Designing a minibinder against FliN

A phenylalanine on one strand of FliN marked this binding site, where it met side chains from two widely separated stretches of the starting binder. The target was the flagellar motor switch protein FliN from Phycisphaerales, and the binder was a 79-residue miniprotein. All structures and binding outcomes described here were computed rather than measured.

Target sequence: MSDLSSILRLEVPVIVQLGQRSMTMNEVLSLVPGAIIELPKSADEELDLLVNNKQIGVGTAVKVVENFGIRISYIGDLKQRIQAMGGTLTPSGSDAEVDAAA

Starting binder: SAPRLFRVIANLPERSGSDTGEEAAERLARALTARAPAGPGMALSVSVRRVRDSDDDDDAEFVFNFSLTFSPSAFRRLQ

Predicted complex (target, then binder):
């Protein structure tokens, strides 16, 4: 389940961890619509990729036109770091933005 | 200048007035999760847990974990 070809055949979601943010009770109660929650992780840091709560690799955030995307940096065995998508055909790197808007 | 950080815009519904702080934190996590992502087959998922570092509820802290969930088909298209 840890190599790239096995992951591509999965019928389960892939999770990308963006980070954690701590808030006090008062901060939670003070949030209003439109507030911005910053995560303490740099947008350039590698993000963990998980399947079934197991880390299977890492990737970095990219902006694809108007959408958020992930460029896979590594999947599978560390000894054989195979970049099957070698340089992933993503448009260009940019600031990472995650929109939880409604 | 400074490195950029991930930003999540909290487009929250109007709040009910009856929550405890823990209920408010759980409601926030659910609202952020429900208020949906940019892109097909991709959704923001937010979970929360209380950190027990104080006897006083007013000092309670909550750790929010932010993640993106990609459907298998959407993930295949990203690679």
């Amino acid at each position: 389940m840890s190599d790239l070809s096995s992951i591509l055949r999965l019928e389960v979601p892939v999770i990308v961890q963006l980070g954690q943010r701590s808030m006090t009770m008062n901060e939670v109660l003070s949030l209003v619509p439109g507030a911005i929650i910053e995560l303490p992780k740099s947008a350039d840091e590698e993000l963990d990729l998980l399947v079934n709560n197991k880390q299977i690799g890492v990737g970095t955030a990219v902006k694809v036109v108007e959408n958020f995307g992930i460029r896979i940096s590594y999947i599978g065995d560390l000894k054989q770091r195979i970049q099957a998508m070698g340089g992933t055909l993503t448009p260009s790197g940019s600031d990472a933005e995650v929109d939880a808007a409604a | 200048s400074a490195p950029r950080l991930f930003r999540v815009i909290a487009n929250l519904p109007e709040r009910s007035g009856s929550d405890t702080g823990e209920e408010a934190a759980e409601r926030l996590a659910r609202a952020l999760t429900a208020r949906a992502p940019a892109g097909p087959g991709m959704a923001l998922s937010v979970s929360v847990r209380r950190v027990r570092d104080s006897d006083d509820d007013d000092d309670a802290e909550f750790v929010f974990n932010f993640s993106l969930t990609f459907s298998p088909s959407a993930f295949r298209r990203l690679q």

The starting binder paired with the target through backbone hydrogen bonds along two stretches. Binder residues 4 to 10 ran beside target G34 to A43, with binder F6 reaching among target L18, L39, A43, L47, A61 and that phenylalanine, F68. Binder residues 60 to 70 ran beside target V14 to M25, and two binder helices added side-chain contacts. Each candidate was made from, and compared with, the best design so far, called the parent. Every swap refers to a binder position.

1. R7M was predicted to diminish binding. In the binder's first strand, R7 had rested against target I36 and formed a salt bridge with target E38. Methionine did neither, making only a backbone hydrogen bond with target I37. Binder R4 took over the salt bridge, but binder F6 lost its hold on target L39, suggesting that the swap unsettled its neighbors too. The starting design remained the parent.

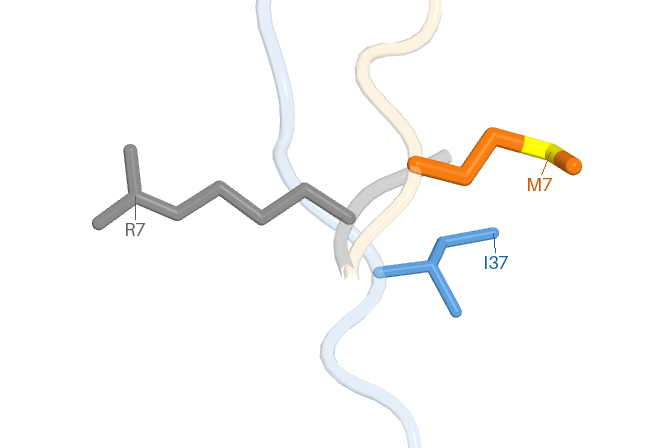
R7M beside target I37, with the old binder laid onto the new pose, the old side chain in gray, the new one in orange and the target in blue. Throughout, dashed lines are the polar contacts of just the one model drawn; the description keeps to bonds found in a majority of the models.

2. Together, L5F, E61D and R76F left predicted binding about the same. Binder L5 had touched only target E38, whereas phenylalanine also spread over target P40, K41 and S42. Binder D61 gained hydrogen bonds to the backbone of target M23 and M25. In the second helix, binder F76 traded arginine's hydrogen bonds and its salt bridge with target E11 for nonpolar contact with target L4, I7 and I72. Gains and losses may have canceled, and the swaps were dropped.

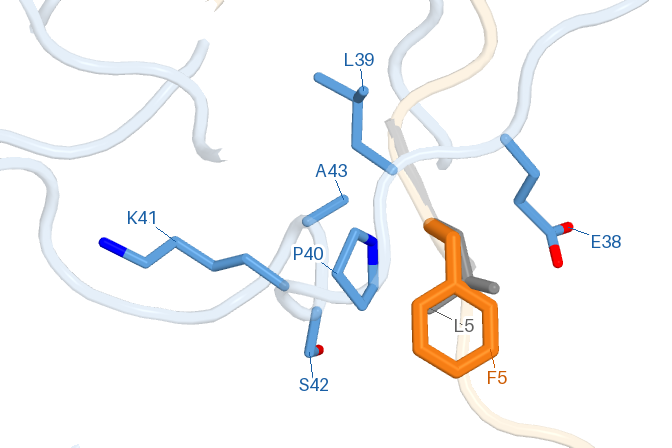
L5F beside the target stretch from E38 to A43.

3. E22R made no appreciable difference to computed binding. Binder E22, in the first helix, had only grazed target M25, and arginine found no lasting partner. Reversing a charge probably mattered little at the edge of the interface, and the parent stayed.

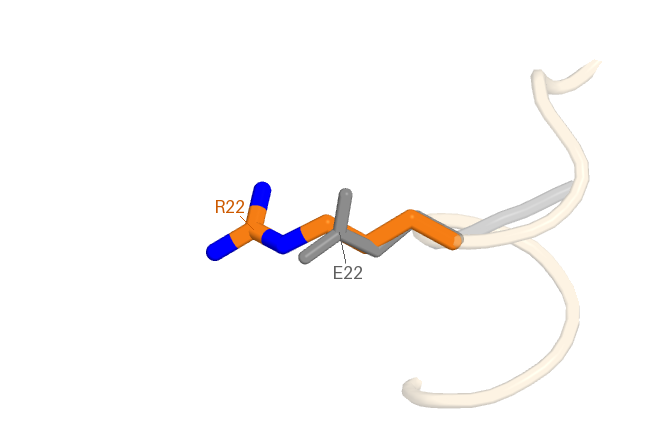
E22R, with no target residue near enough to be drawn.

4. The pair L5R and L12P was predicted to boost binding. Binder R5 kept leucine's contact with target E38, leaned on target P40 and hydrogen-bonded to its backbone, something a leucine side chain cannot do. In the loop after the first strand, binder P12 extended its contact from target L31 to V32 and P33, a nonpolar patch that plausibly suited the compact ring. Neither swap was tested alone, and both passed into the new parent.

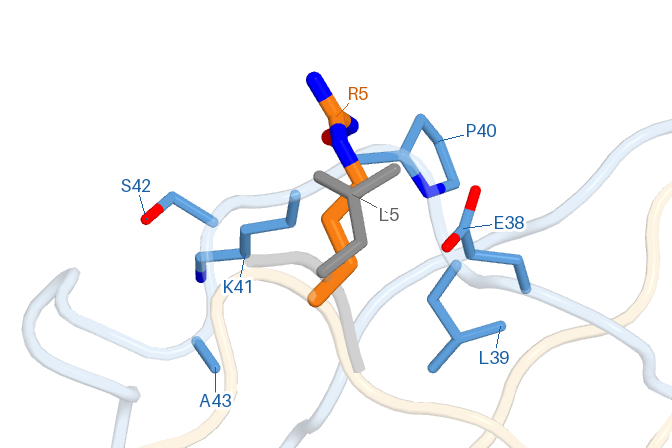
L5R with target E38, L39, P40, K41, S42 and A43.

5. With D58L, predicted binding was essentially unchanged. Binder D58 had sat in a loop, scarcely reaching target M25. Leucine lay against target N26 and formed a backbone hydrogen bond with it, while binder R76 lost its bond to the backbone of target L8. A new local contact need not improve the whole interface, and this candidate was set aside.

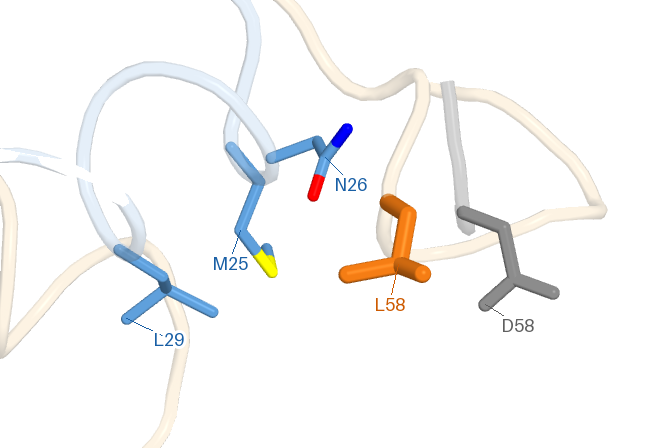
D58L near target M25, N26 and L29, with the old binder laid onto the new pose.

6. Combining F6I, P12Y and F64V was computed to be strongly unfavorable. In the parent, binder F6 filled the nonpolar pocket around target L18 and L39, binder P12 covered target L31 to P33, and binder F64 lay against target M23 and V28. The candidate could not be placed reliably on the target, so it offered no new contacts to interpret. Shrinking two aromatic side chains while enlarging the proline may have spoiled the fit, but no single swap could be blamed. None was kept.

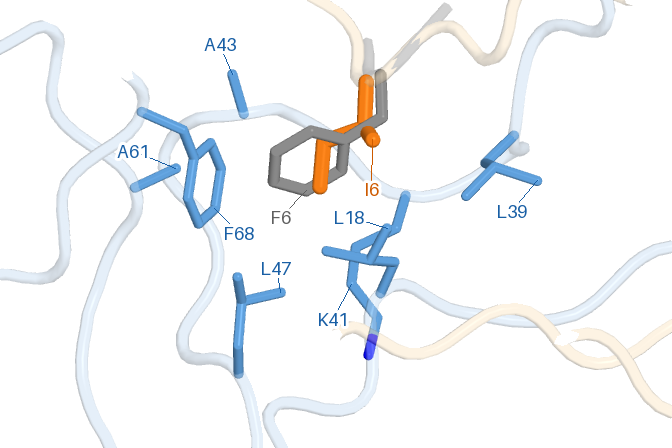
F6I among target L18, L39, K41, A43, L47, A61 and F68.

7. F70L was computed to be favorable. At the end of the binder's fourth strand, leucine preserved the backbone hydrogen bond with target V14 and the contact with target V16, but its side chain met target V14 in place of I70. Binder L78 also gained contact with target I72. The smaller, still nonpolar side chain may have let the neighboring helix settle closer. This candidate became the parent.

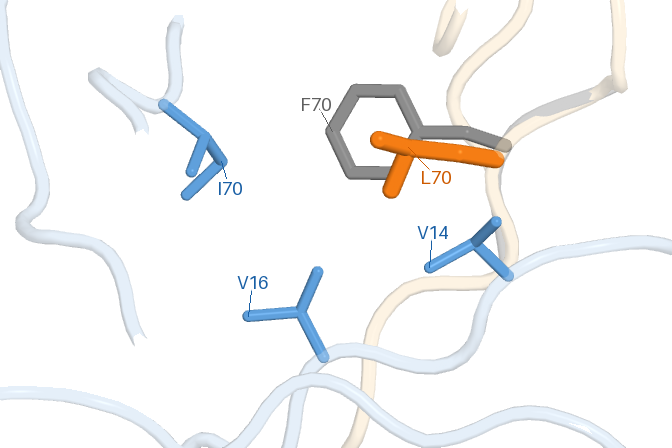
F70L with target V14, V16 and I70.

8. G21P, A34F and D58L were together predicted to boost binding. In the first helix, binder P21 rested on target M25, which glycine had hardly reached. In the second strand, binder F34 met target L18 and F68 where alanine had lacked a stable contact, and nearby binder P37 gained a backbone hydrogen bond with target F68. Binder L58 formed backbone bonds with target M25 and N26. Because D58L alone had been neutral in an earlier parent, the gain probably involved one or both of its companions. All three were carried forward.

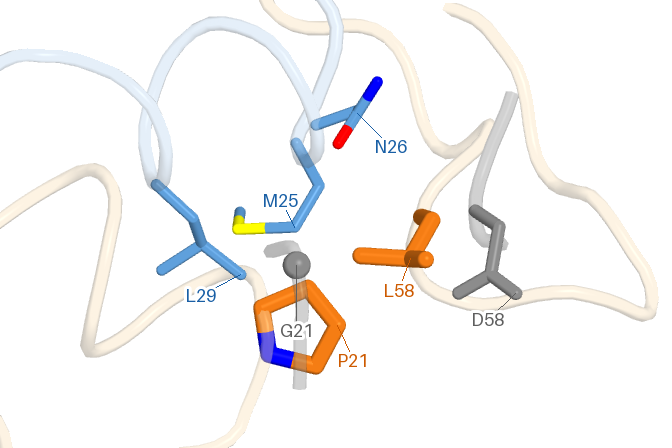
D58L and G21P near target M25, N26 and L29.

9. The candidate carrying F6R, P37A and R76H was predicted to diminish binding sharply. Binder R6 hydrogen-bonded to the backbone of target S42, A43 and E45 but gave up phenylalanine's contacts with target L18 and A61. Binder A37 lost the backbone bond with target F68, binder H76 lost the salt bridge with target E11, and binder F34 came away from target L18 and F68. A charged group in a nonpolar pocket was a plausible cause, though the swaps were not separated. The parent was retained.

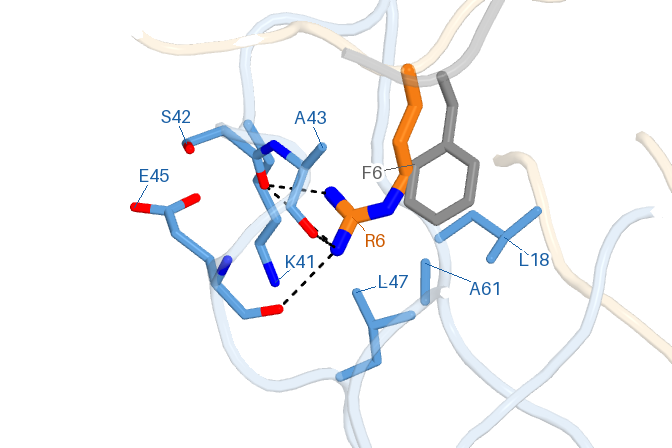
F6R among target L18, K41, S42, A43, E45, L47 and A61.

10. F6V with A25E was computed to be unfavorable. Binder V6 still touched target L18 and L39 and also met target F68, but no longer reached target A43, L47 or A61. Binder E25 pressed against target M25, while binder P21 and A24 lost their contacts with it. Valine may have been too small for the pocket, and glutamate may have displaced the first helix. Both swaps were discarded.

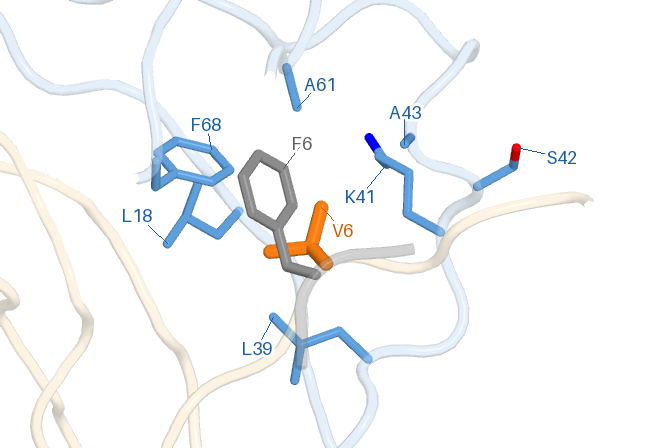
F6V with target L18, L39, K41, S42, A43, A61 and F68.

11. Computed binding held about level after G39L. Like glycine, the binder's new loop leucine made a backbone hydrogen bond with target F68, and it added contacts with target V64, N67 and G69. The contacts did not explain why this brought no benefit, and the parent stayed.

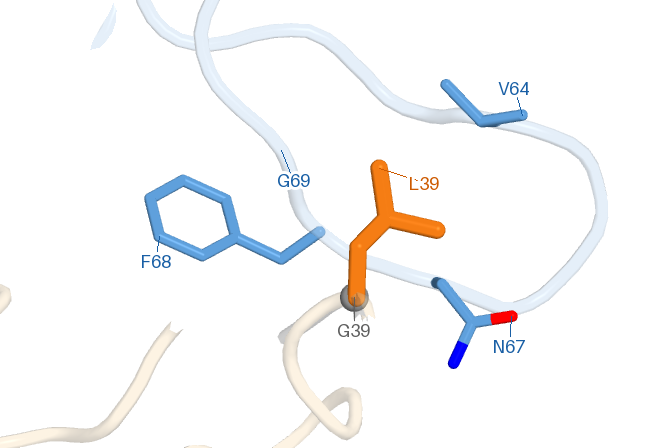
G39L beside target V64, N67, F68 and G69.

12. L78S was predicted to diminish binding. From the binder's second helix, L78 had covered target I70 and I72, whereas serine made no lasting contact. A short polar side chain was probably a poor partner for two isoleucines, which offer only hydrocarbon side chains. Leucine stayed in the parent.

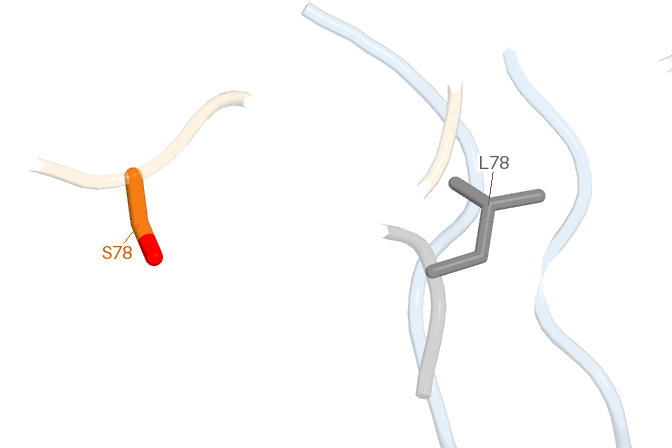
L78S, with the old binder laid onto the new pose and no target residue close enough to be drawn.

13. A24I, A38L and V63E were computed to be favorable as a group. Binder I24 kept alanine's contact with target M25 and also reached target L29, extending the first helix's nonpolar footprint. Binder L38 and E63 met the same partners as their predecessors, target F68 and Q20 respectively. Elsewhere, binder M42 gained contact with target F68, although binder G39 lost its backbone bond there. Fuller nonpolar packing was a reasonable explanation, but no swap could be singled out. All three entered the parent.

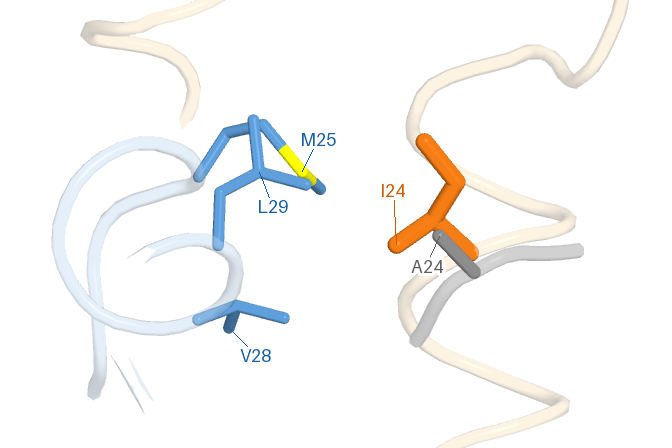
A24I with target M25, V28 and L29.

14. Little changed in predicted binding with L58N, F64Y and Q79M. Binder N58 kept the backbone bonds with target M25 and N26, which evidently did not require leucine. Binder Y64 held on to target R21 and M23 but lost target V28. At the binder's end, M79 reached target L4, L8, I72 and I75, where glutamine had made almost no contact. These changes may have offset one another, and none was adopted.

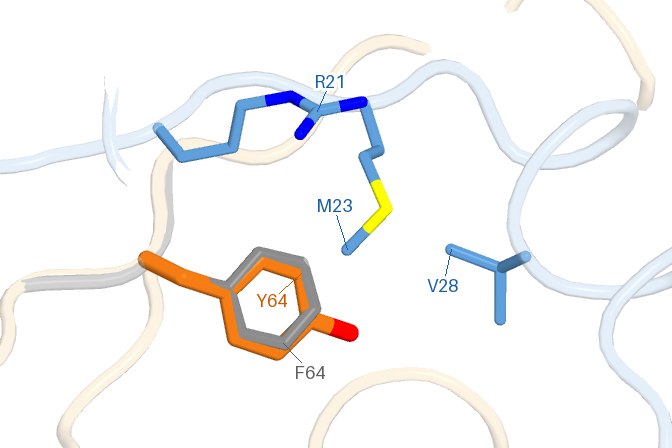
F64Y beside target R21, M23 and V28.

15. D57E was computed to be about neutral. Both acidic residues only brushed target M25 from a binder loop, so lengthening the side chain by one carbon presumably had little to act on. The parent was unchanged.

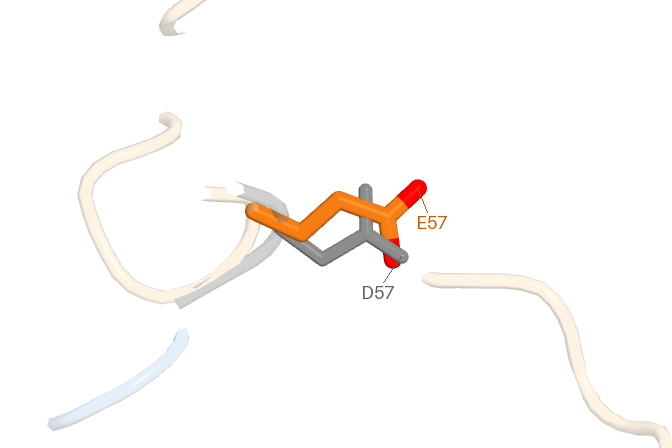
D57E, with no target residue within drawing distance.

16. L38Y, F62W and F66H were jointly predicted to diminish binding. Binder Y38 only skimmed target F68, against which leucine had rested. In the fourth strand, binder W62 and H66 kept their backbone pairing and their respective contacts with target M25 and L39, and histidine added a hydrogen bond to the backbone of target G19. Meanwhile, binder P12 came away from target L31, V32 and P33. Lost nonpolar contact may have outweighed the new bond, and the candidate was dropped.

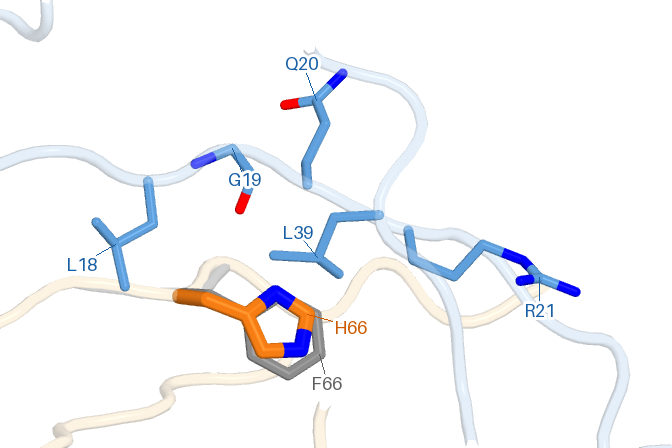
F66H with target L18, G19, Q20, R21 and L39.

17. D59S, F66M and L78F left predicted binding much as it was. Binder S59, like aspartate, hardly touched target T24. Binder M66 reproduced phenylalanine's backbone bonds and its contact with target L39, while binder F78 still covered target I70 and I72 and added target G69. Both of these positions seemed to tolerate another large nonpolar side chain. The parent stayed.

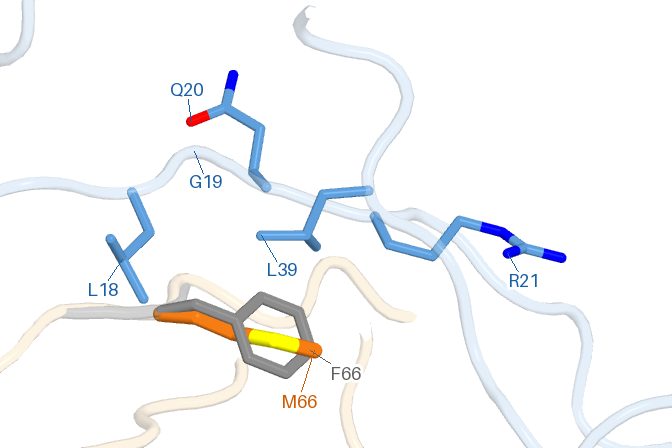
F66M beside target L18 to R21 and L39.

The best design overall was candidate 13, which was predicted to bind far better than the starting binder. It carried L5R, L12P, G21P, A24I, A34F, A38L, D58L, V63E and F70L.

Final binder: SAPRRFRVIANPPERSGSDTPEEIAERLARALTFRAPLGPGMALSVSVRRVRDSDDDLDAEFEFNFSLTLSPSAFRRLQ

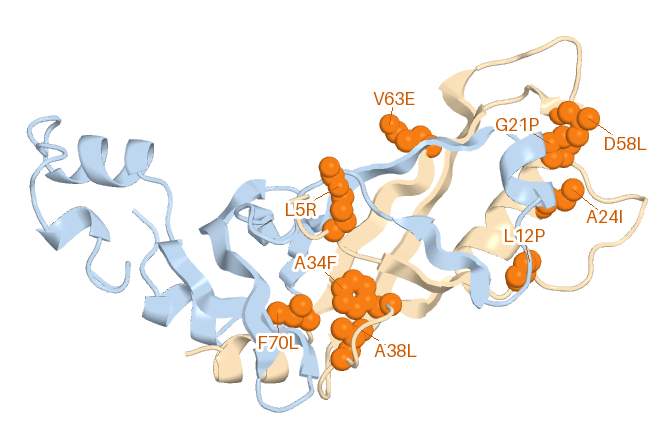
The whole final complex, with the target in pale blue, the binder in pale orange and the side chains that differ from the start as orange spheres.

Against this target, the predictions favored a binder that paired its backbone with both target stretches and covered the nonpolar surface around them. Phenylalanine at binder position 6 appeared central, since every candidate that replaced it fared worse, although each carried other swaps too. Single swaps gave the clearest preferences: arginine over methionine at binder position 7 beside target E38, leucine over phenylalanine at position 70 against target V14 and V16, and leucine over serine at position 78 against target I70 and I72.

With the caution due to grouped swaps, the predictions also favored binder R5 near target P40, binder P12 on target L31 to P33, binder P21 and I24 over target M25, and binder F34 and L38 around target F68. Large nonpolar side chains at binder positions 62, 64, 66 and 68 lined the long paired strand in the best design. The predictions argued against smaller or charged residues at binder position 6, against losing the salt bridge at position 7, and against a small polar residue at position 78 or, less certainly, more polar ones at 38 and 66. They offered little reward for changing peripheral binder positions such as 22, 57 and 59.